The target was a bacterial muconolactone isomerase domain-containing protein, with this sequence: MLIHSVTYNSGKTAMQKFMIDILLQGLDHDTRMRLLPAEQAMVKTWEEDGSLLASYIKQDAAGIYMVLLAQDAQDADAKLSKLPYYPYMKIEITPLRVM

The starting binder was an antibody Fv, made of VH and VL: VH: QLQLQESGPGLVKPSETLTLTCTVSGGSISSGHYMWVWIRQPPGKGLEWIGHIYSGEVTNYNPSLKSRVTVSVDTSKNQFSLKLNSVAATDTALYYCARMPVRPDDDYESIWGQGTLVTVSS VL: QSALTQPASVSGSPGQSITISCTGTSSDIGDYDFVSWYQQHPGKAPELMIYKVSKRPSGVSDRFSGSKSGNTASLTISGLQAEDEADYYCSSFTGSGRLVFGGGTKLTVL

Predicted starting complex, target first:
Amino acid sequence: MLIHSVTYNSGKTAMQKFMIDILLQGLDHDTRMRLLPAEQAMVKTWEEDGSLLASYIKQDAAGIYMVLLAQDAQDADAKLSKLPYYPYMKIEITPLRVM
Amino acid sequence: QLQLQESGPGLVKPSETLTLTCTVSGGSISSGHYMWVWIRQPPGKGLEWIGHIYSGEVTNYNPSLKSRVTVSVDTSKNQFSLKLNSVAATDTALYYCARMPVRPDDDYESIWGQGTLVTVSS
Amino acid sequence: QSALTQPASVSGSPGQSITISCTGTSSDIGDYDFVSWYQQHPGKAPELMIYKVSKRPSGVSDRFSGSKSGNTASLTISGLQAEDEADYYCSSFTGSGRLVFGGGTKLTVL
């Protein structure tokens, strides 16, 4: 496995890739279905503007992996905070290395 | 420092609509990290959640009030509002606005206004 | 009718410890760790004392502690002082997105 230790932020605003690990906790079924259309609509805007690079529902359906483009981890979290499911998300954000 | 201030009428007649506004200063209402909450407390009684709004447009309401209540945000004024239709004497209460983290799992600061008394009387 | 059950009153003497209970359903308390406790002195807005079952906001004395077992959350106040005399409310954020409050407990310091 290759480890590349060199990372940098340019002096210009650059978008970075982040792995987003979301676990949904405390969201009951009826509320999940009520909010689903708005959740899907927001995610679709990210697909269309190119900031969502990949999205996978975990096999147990209890969460989602995403790869997002954002300026930094705070910006990635700010994007996630627009989602109707955000109150129920336990989120881990991991920057991904530029190769 | 972030502060919340309720404003609105102190007296409302039965069957009319109560409208209250909460003005946010020292911070932005546009953040997706917070929910904007209305709570009331009838004189001598406990706290009752009315409803809240987050993510700009997602609302949740107390089922006992849901048919009569609307919470909304005006980002241009940095305010959020409560409308409660068809008020009755049982709607007499001290009304609070509050800011709470939208994720209850986050490290937490709960910011409340000082409350405004609304009396429903003829 | 509150969704969370608290005793109407509790009392204690200065220096003692007291505990206030807050009981709900599994969907209100047992399944989640979203319980908070508020202190309210007469004529004042509620002030957050405990969140996420057991965490204290900055500035809150470590005499205040919280815990949960099953469907019951508890607030414990040690080293009881006269200024602790107030009304105390538990609250919980539920899976339906509701914020529910207990009925409140009046603490008297004798």

All the structures and binding outcomes described here were predicted by computation, and none was measured in an assay.

In the first round, it was R to G at position 103 of VH, numbering sequentially along each chain, that was evaluated, and the result was predicted to be a far looser binder than the starting design. This arginine in CDR-H3 had rested against the target's Y86 and P87 and hydrogen-bonded to the backbone of its M89. With glycine there, the antibody could not be placed reliably on the target. Glycine has no side chain and makes a loop more flexible, so both reach and loop shape may have suffered. The starting design remained our reference, the best design so far.

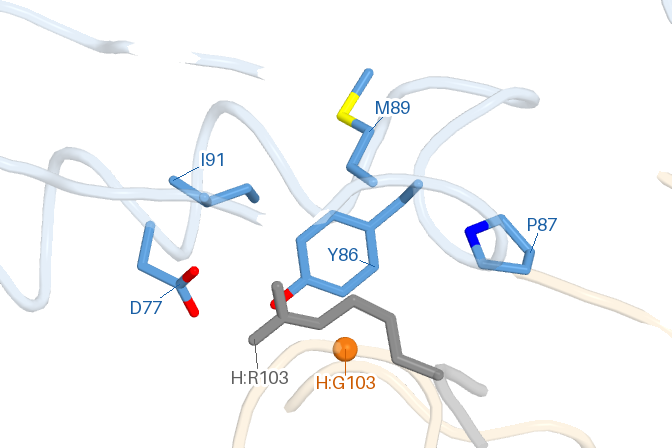
R to G at VH position 103 is laid onto the earlier pose, with the old side chain gray, the new residue orange, and target D77, Y86, P87, M89 and I91 blue. The close-ups each come from a single predicted structure, whose polar contacts are dashed; a bond that most other predictions lack is treated as absent in the text.

In round two, grafting T to M at position 94 of VL onto the reference improved its predicted grip on the target. The threonine, in CDR-L3, had only grazed target G26 and Y88, and the methionine made no lasting contact at all. Its neighbors shifted, though. VL G95 gave up a backbone hydrogen bond with target D28 for one to target Y88, and VL F93 came away from target P87. The loop may have settled differently, but these contacts did not clearly explain the gain. This variant became the reference.

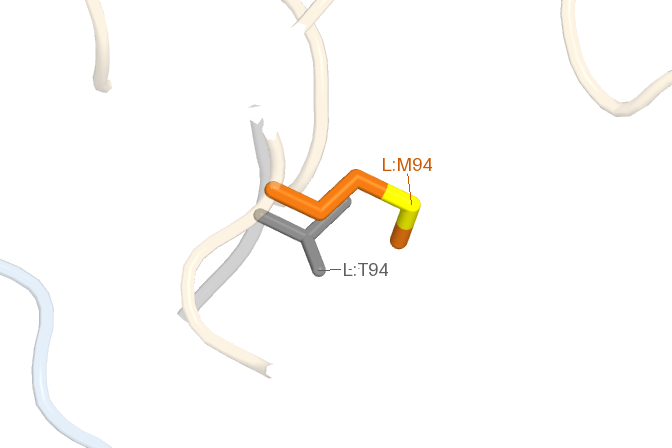
T to M at VL position 94 is shown, with no target residue near enough to draw.

Round three brought two mutations in VH. Upon S to D at position 55 and V to W at position 58, the complex was predicted to form far less readily. In the reference, these CDR-H2 residues had fitted closely, the serine hydrogen-bonding to the backbone of target S81 and K82, and the valine lying against target P84. The variant gave no trustworthy bound arrangement. Aspartate cannot normally donate a hydrogen bond to a backbone carbonyl, and tryptophan may have been too bulky for the valine's place. Either or both could have been responsible, and neither was kept.

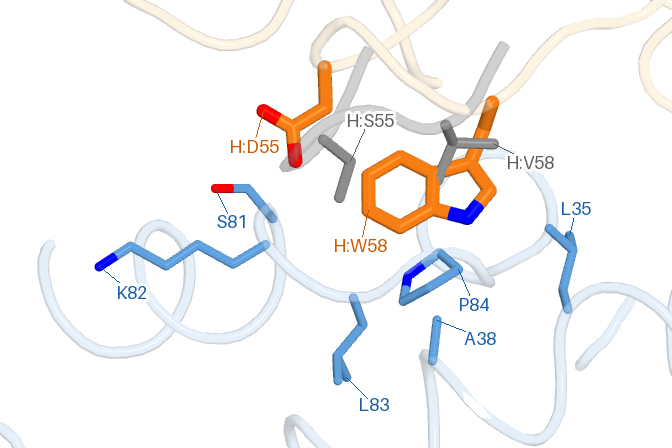
S to D at VH position 55 and V to W at VH position 58 appear beside target L35, A38, S81, K82, L83 and P84.

In round four, for Y to R at position 32 together with S to T at position 96, both in VL, the predicted change in binding was an increase. The tyrosine in CDR-L1 had leaned on target G26, whereas the long, flexible arginine reached both G26 and Y88. In CDR-L3, the serine had merely brushed target D28, T31, R34 and Y88, while threonine, with its extra methyl group, settled against D28. VL G95 also recovered its backbone hydrogen bond with that aspartate. A snugger fit against these target loops probably helped, although the credit could not be divided between the mutations. Both went into the reference.

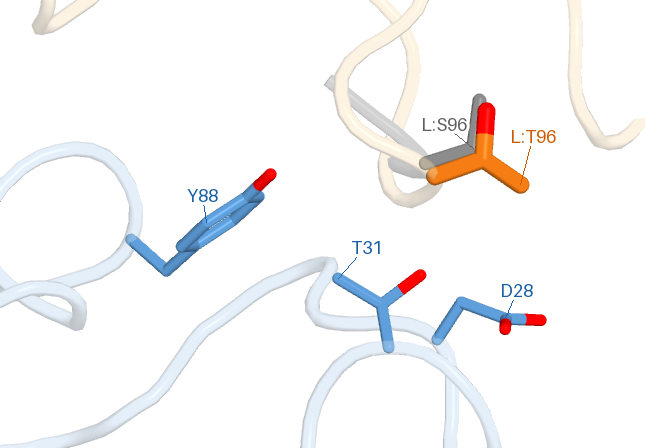
S to T at VL position 96 is shown with target D28, T31 and Y88.

In round five, it was M back to T at position 94 of VL that was evaluated, and the result was a tighter predicted binder than the reference. The methionine had only skimmed target Y88, but the restored threonine hydrogen-bonded to it through its own backbone. Farther away, VH D105 gained a salt bridge with target K90, and VH H33 lost its contact with target S81. Notice that the opposite mutation had been favored in round two. The preference here apparently depended on the surroundings, since VL positions 32 and 96 had changed in between. Threonine was carried forward in the new reference.

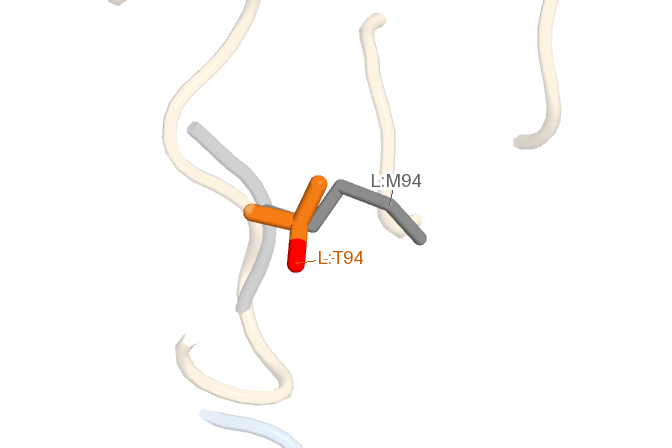
M to T at VL position 94 is shown, with the target too distant to be drawn.

In round six, grafting F to Y at position 93 of VL onto the reference loosened its modelled grip. Either ring lay against target P87, so the local contact in CDR-L3 survived. What disappeared was the hydrogen bond from VH R103 to the backbone of target M89. The added hydroxyl may have suited this nonpolar contact poorly and disturbed CDR-H3 indirectly. The reference kept its phenylalanine.

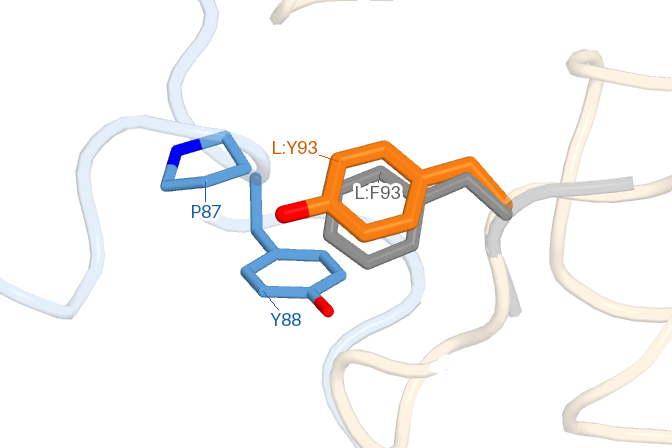
F to Y at VL position 93 appears next to target P87 and Y88.

In round seven, upon D to E at position 105 of VH, the complex was expected to form about as readily as before. The aspartate, in CDR-H3, had pressed against target K90 and formed a salt bridge with it. Glutamate carried the same charge on a longer arm, yet found no stable partner, while VH H33 regained its contact with target S81. Perhaps the salt bridge was worth little, as is common when water competes for the charges, or perhaps the regained contact compensated. The reference was unchanged.

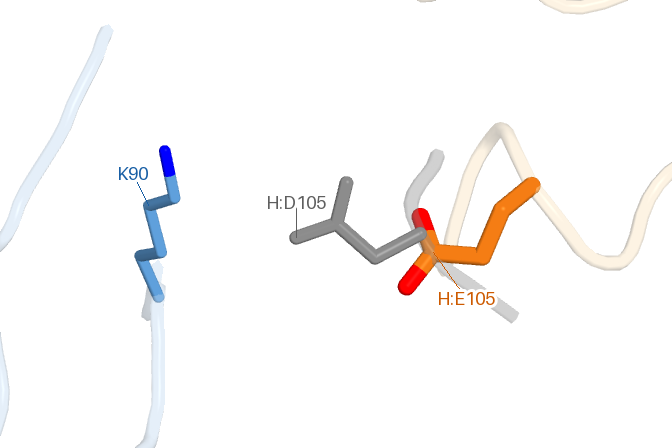
D to E at VH position 105 is shown with target K90.

In round eight, for F to L at position 93 of VL, the computed change in binding was a decrease. Phenylalanine had sat firmly against target P87, and leucine hardly reached it. Aromatic rings make good partners for proline, and a smaller aliphatic group seemed a poor substitute. Taken with the tyrosine result, this suggested a preference for a ring without a polar tip. Phenylalanine stayed.

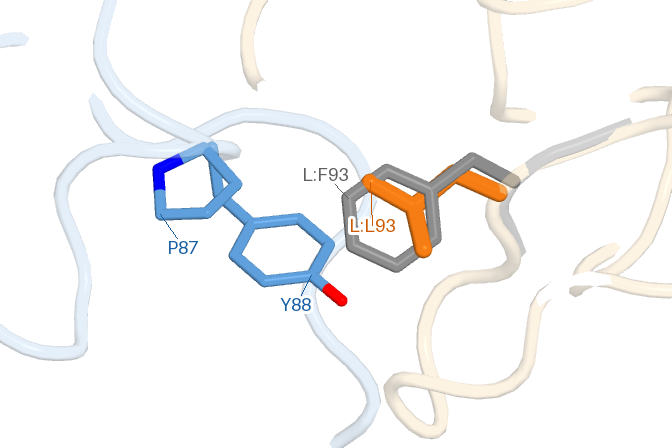
F to L at VL position 93 appears next to target P87 and Y88.

In round nine, it was R to I at position 32 of VL that was tested, and the variant was predicted to bind far more loosely than the reference. Arginine had spanned target G26 and Y88, whereas the short, branched isoleucine made only glancing contact with G26. VL F93 picked up a contact with target Y88, but the salt bridge between VH D105 and target K90 was lost. Since that bridge had gone at little cost in round seven, the likelier cause was the loss of arginine's reach or polarity. Arginine was retained.

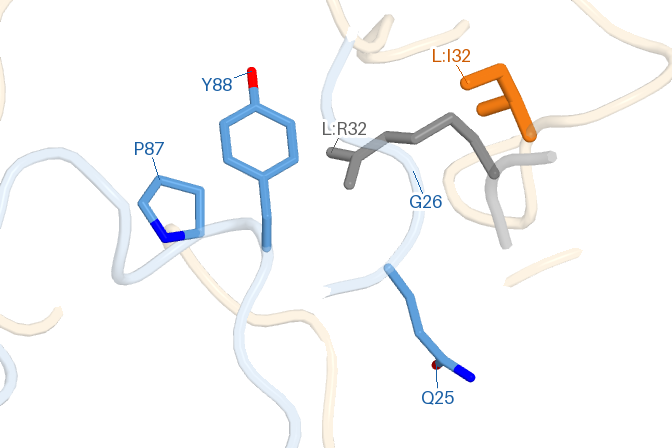
R to I at VL position 32 is shown among target Q25, G26, P87 and Y88.

In round ten, grafting T to V at position 96 of VL onto the reference weakened its predicted hold. Both residues rested against target D28, and VH H33 even regained target S81, so the contacts did not account for the decline. Valine has nearly the shape of threonine, with a methyl in place of the hydroxyl. One plausible reading was that a polar group was more comfortable beside the charged aspartate. The reference kept threonine.

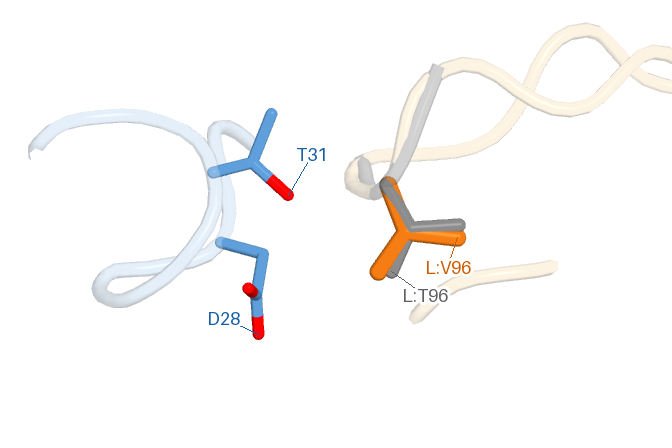
T to V at VL position 96 is shown with target D28 and T31.

In round eleven, upon D to Q at position 105 of VH, the modelled complex formed about as readily as that of the reference. Neutral glutamine gave up the salt bridge and close contact with target K90, and only brushed that residue and its neighbor M89. This time no contact appeared elsewhere to compensate, which strengthened the inference that the bridge contributed little. Aspartate stayed in place.

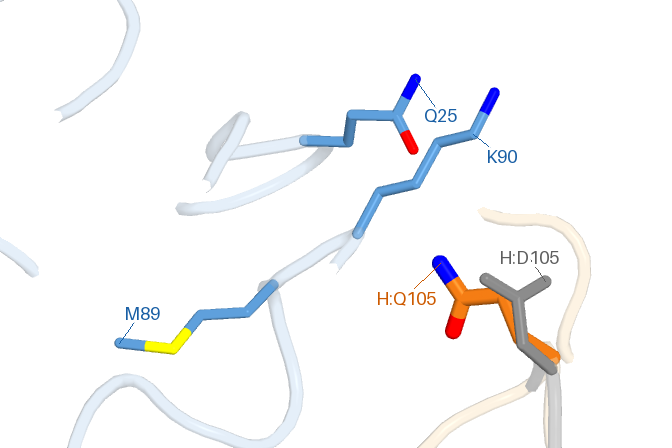
D to Q at VH position 105 appears with target Q25, M89 and K90.

Round twelve repeated R to G at position 103 of VH, now on the current reference, and the predicted change in binding was a large decrease. By this stage the arginine had a salt bridge with target D77 and a hydrogen bond to target Y86, on top of its original contacts. Glycine scarcely met Y86. The damage also spread, as VH H33 lost its hold on target D77 and Y86, and VH V102 came off Y86 too. New contacts from VH H33 to target S81, VL D33 to target K90 and VL F34 to target P87 did not make up for it. The arginine seemed to organize its neighbors, and it was kept.

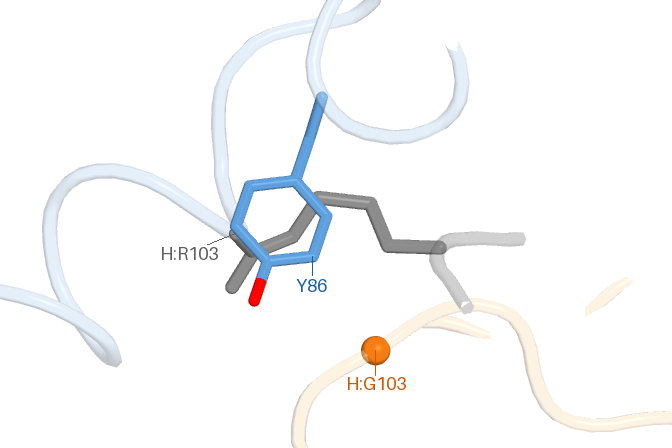
R to G at VH position 103 is shown with target Y86, the old binder laid onto the new pose.

In round thirteen, it was P to F at position 104 of VH that was evaluated, and the result was computed to be a far looser binder. Proline had only grazed target P87, and phenylalanine did no more than graze target Q25 and P87. The salt bridge from VH D105 to target K90 vanished, but that had already looked dispensable. The contacts therefore explained little. Proline restricts the backbone, and it may have held CDR-H3 in the shape that presented VH R103. The mutation was dropped.

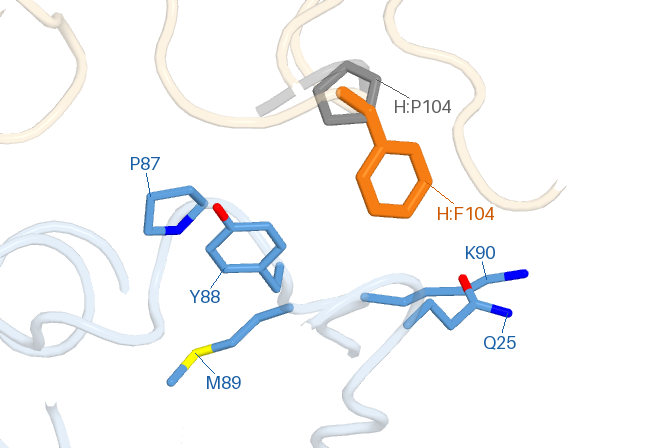
P to F at VH position 104 appears among target Q25, P87, Y88, M89 and K90.

In round fourteen, grafting R to I at position 103 and D to L at position 105, both in VH, onto the reference greatly loosened its predicted grip. Isoleucine still lay against target Y86 and P87, but it could not supply arginine's salt bridge to target D77 or its hydrogen bonds. Leucine made no consistent contact where aspartate had engaged target K90. The earlier tolerance at position 105 pointed toward position 103, although this pair alone could not settle it. Neither mutation was carried forward.

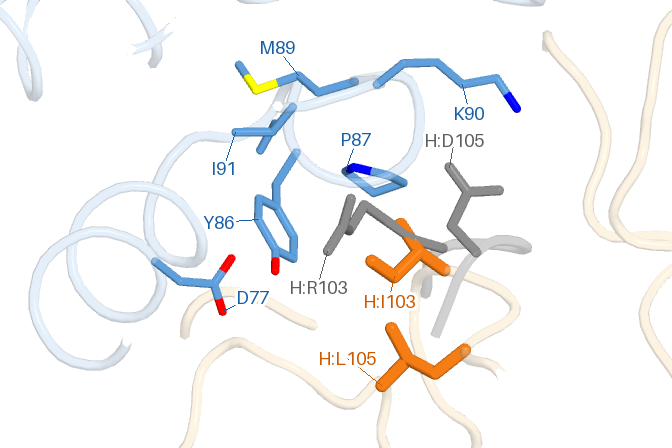
R to I at VH position 103 and D to L at VH position 105 are shown with target D77, Y86, P87, M89, K90 and I91.

In round fifteen, upon R to I at position 103 of VH alone, the complex was predicted to form far less readily. Where arginine had tied together target D77, Y86, P87 and M89, the isoleucine variant had no dependable placement. This mutation was thus enough by itself for a large loss, suggesting that hydrophobic bulk could not replace arginine's charge and hydrogen bonds. The reference stood.

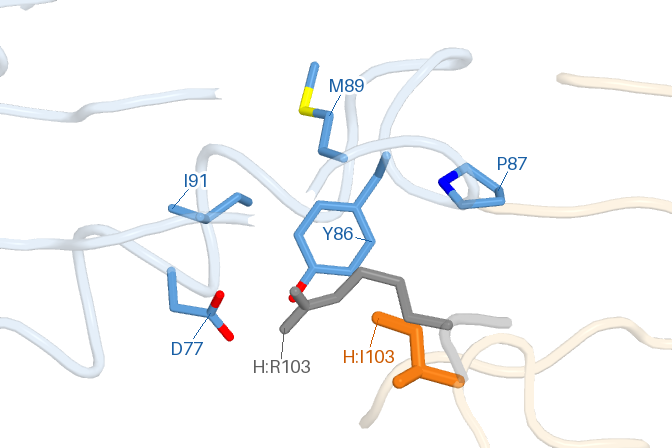
R to I at VH position 103 is shown with target D77, Y86, P87, M89 and I91.

The best design overall was the reference from round five. It differed from the start only by Y to R at position 32 and S to T at position 96, both in VL. Its interface was modelled with confidence, and it was predicted to bind far better than the start.

Its sequence was: VH: QLQLQESGPGLVKPSETLTLTCTVSGGSISSGHYMWVWIRQPPGKGLEWIGHIYSGEVTNYNPSLKSRVTVSVDTSKNQFSLKLNSVAATDTALYYCARMPVRPDDDYESIWGQGTLVTVSS VL: QSALTQPASVSGSPGQSITISCTGTSSDIGDRDFVSWYQQHPGKAPELMIYKVSKRPSGVSDRFSGSKSGNTASLTISGLQAEDEADYYCSSFTGTGRLVFGGGTKLTVL

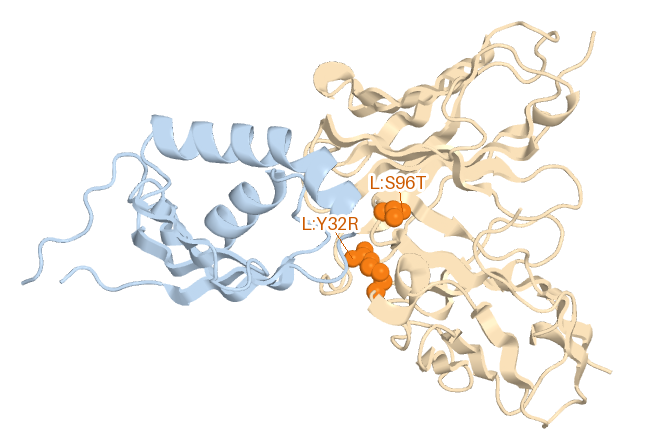
The whole final complex is shown with the target pale blue, the binder pale orange, and the side chains that differ from the start as orange spheres.

So what did this target want from a binder? The predictions favored a grip by both chains on its loop from P84 to Y88. In VH, that meant arginine at 103, reaching target D77, Y86, P87 and M89, with proline beside it at 104. VH H33, Y54, N60 and V102 also contributed contacts, but were never varied. In VL, the predictions favored a long arginine at 32 across target G26 and Y88, a plain aromatic ring at 93 against target P87, and a small, polar threonine at 96 beside target D28. VL positions 94, 95 and 97 supplied backbone hydrogen bonds, with the preferred side chain at 94 depending on context.

VH position 105 tolerated glutamate or glutamine, despite the lost salt bridge. The predictions disfavored glycine or isoleucine at VH 103, phenylalanine at VH 104, and aspartate paired with tryptophan in place of the small VH S55 and V58. They likewise disfavored isoleucine at VL 32, tyrosine or leucine at VL 93, and valine at VL 96.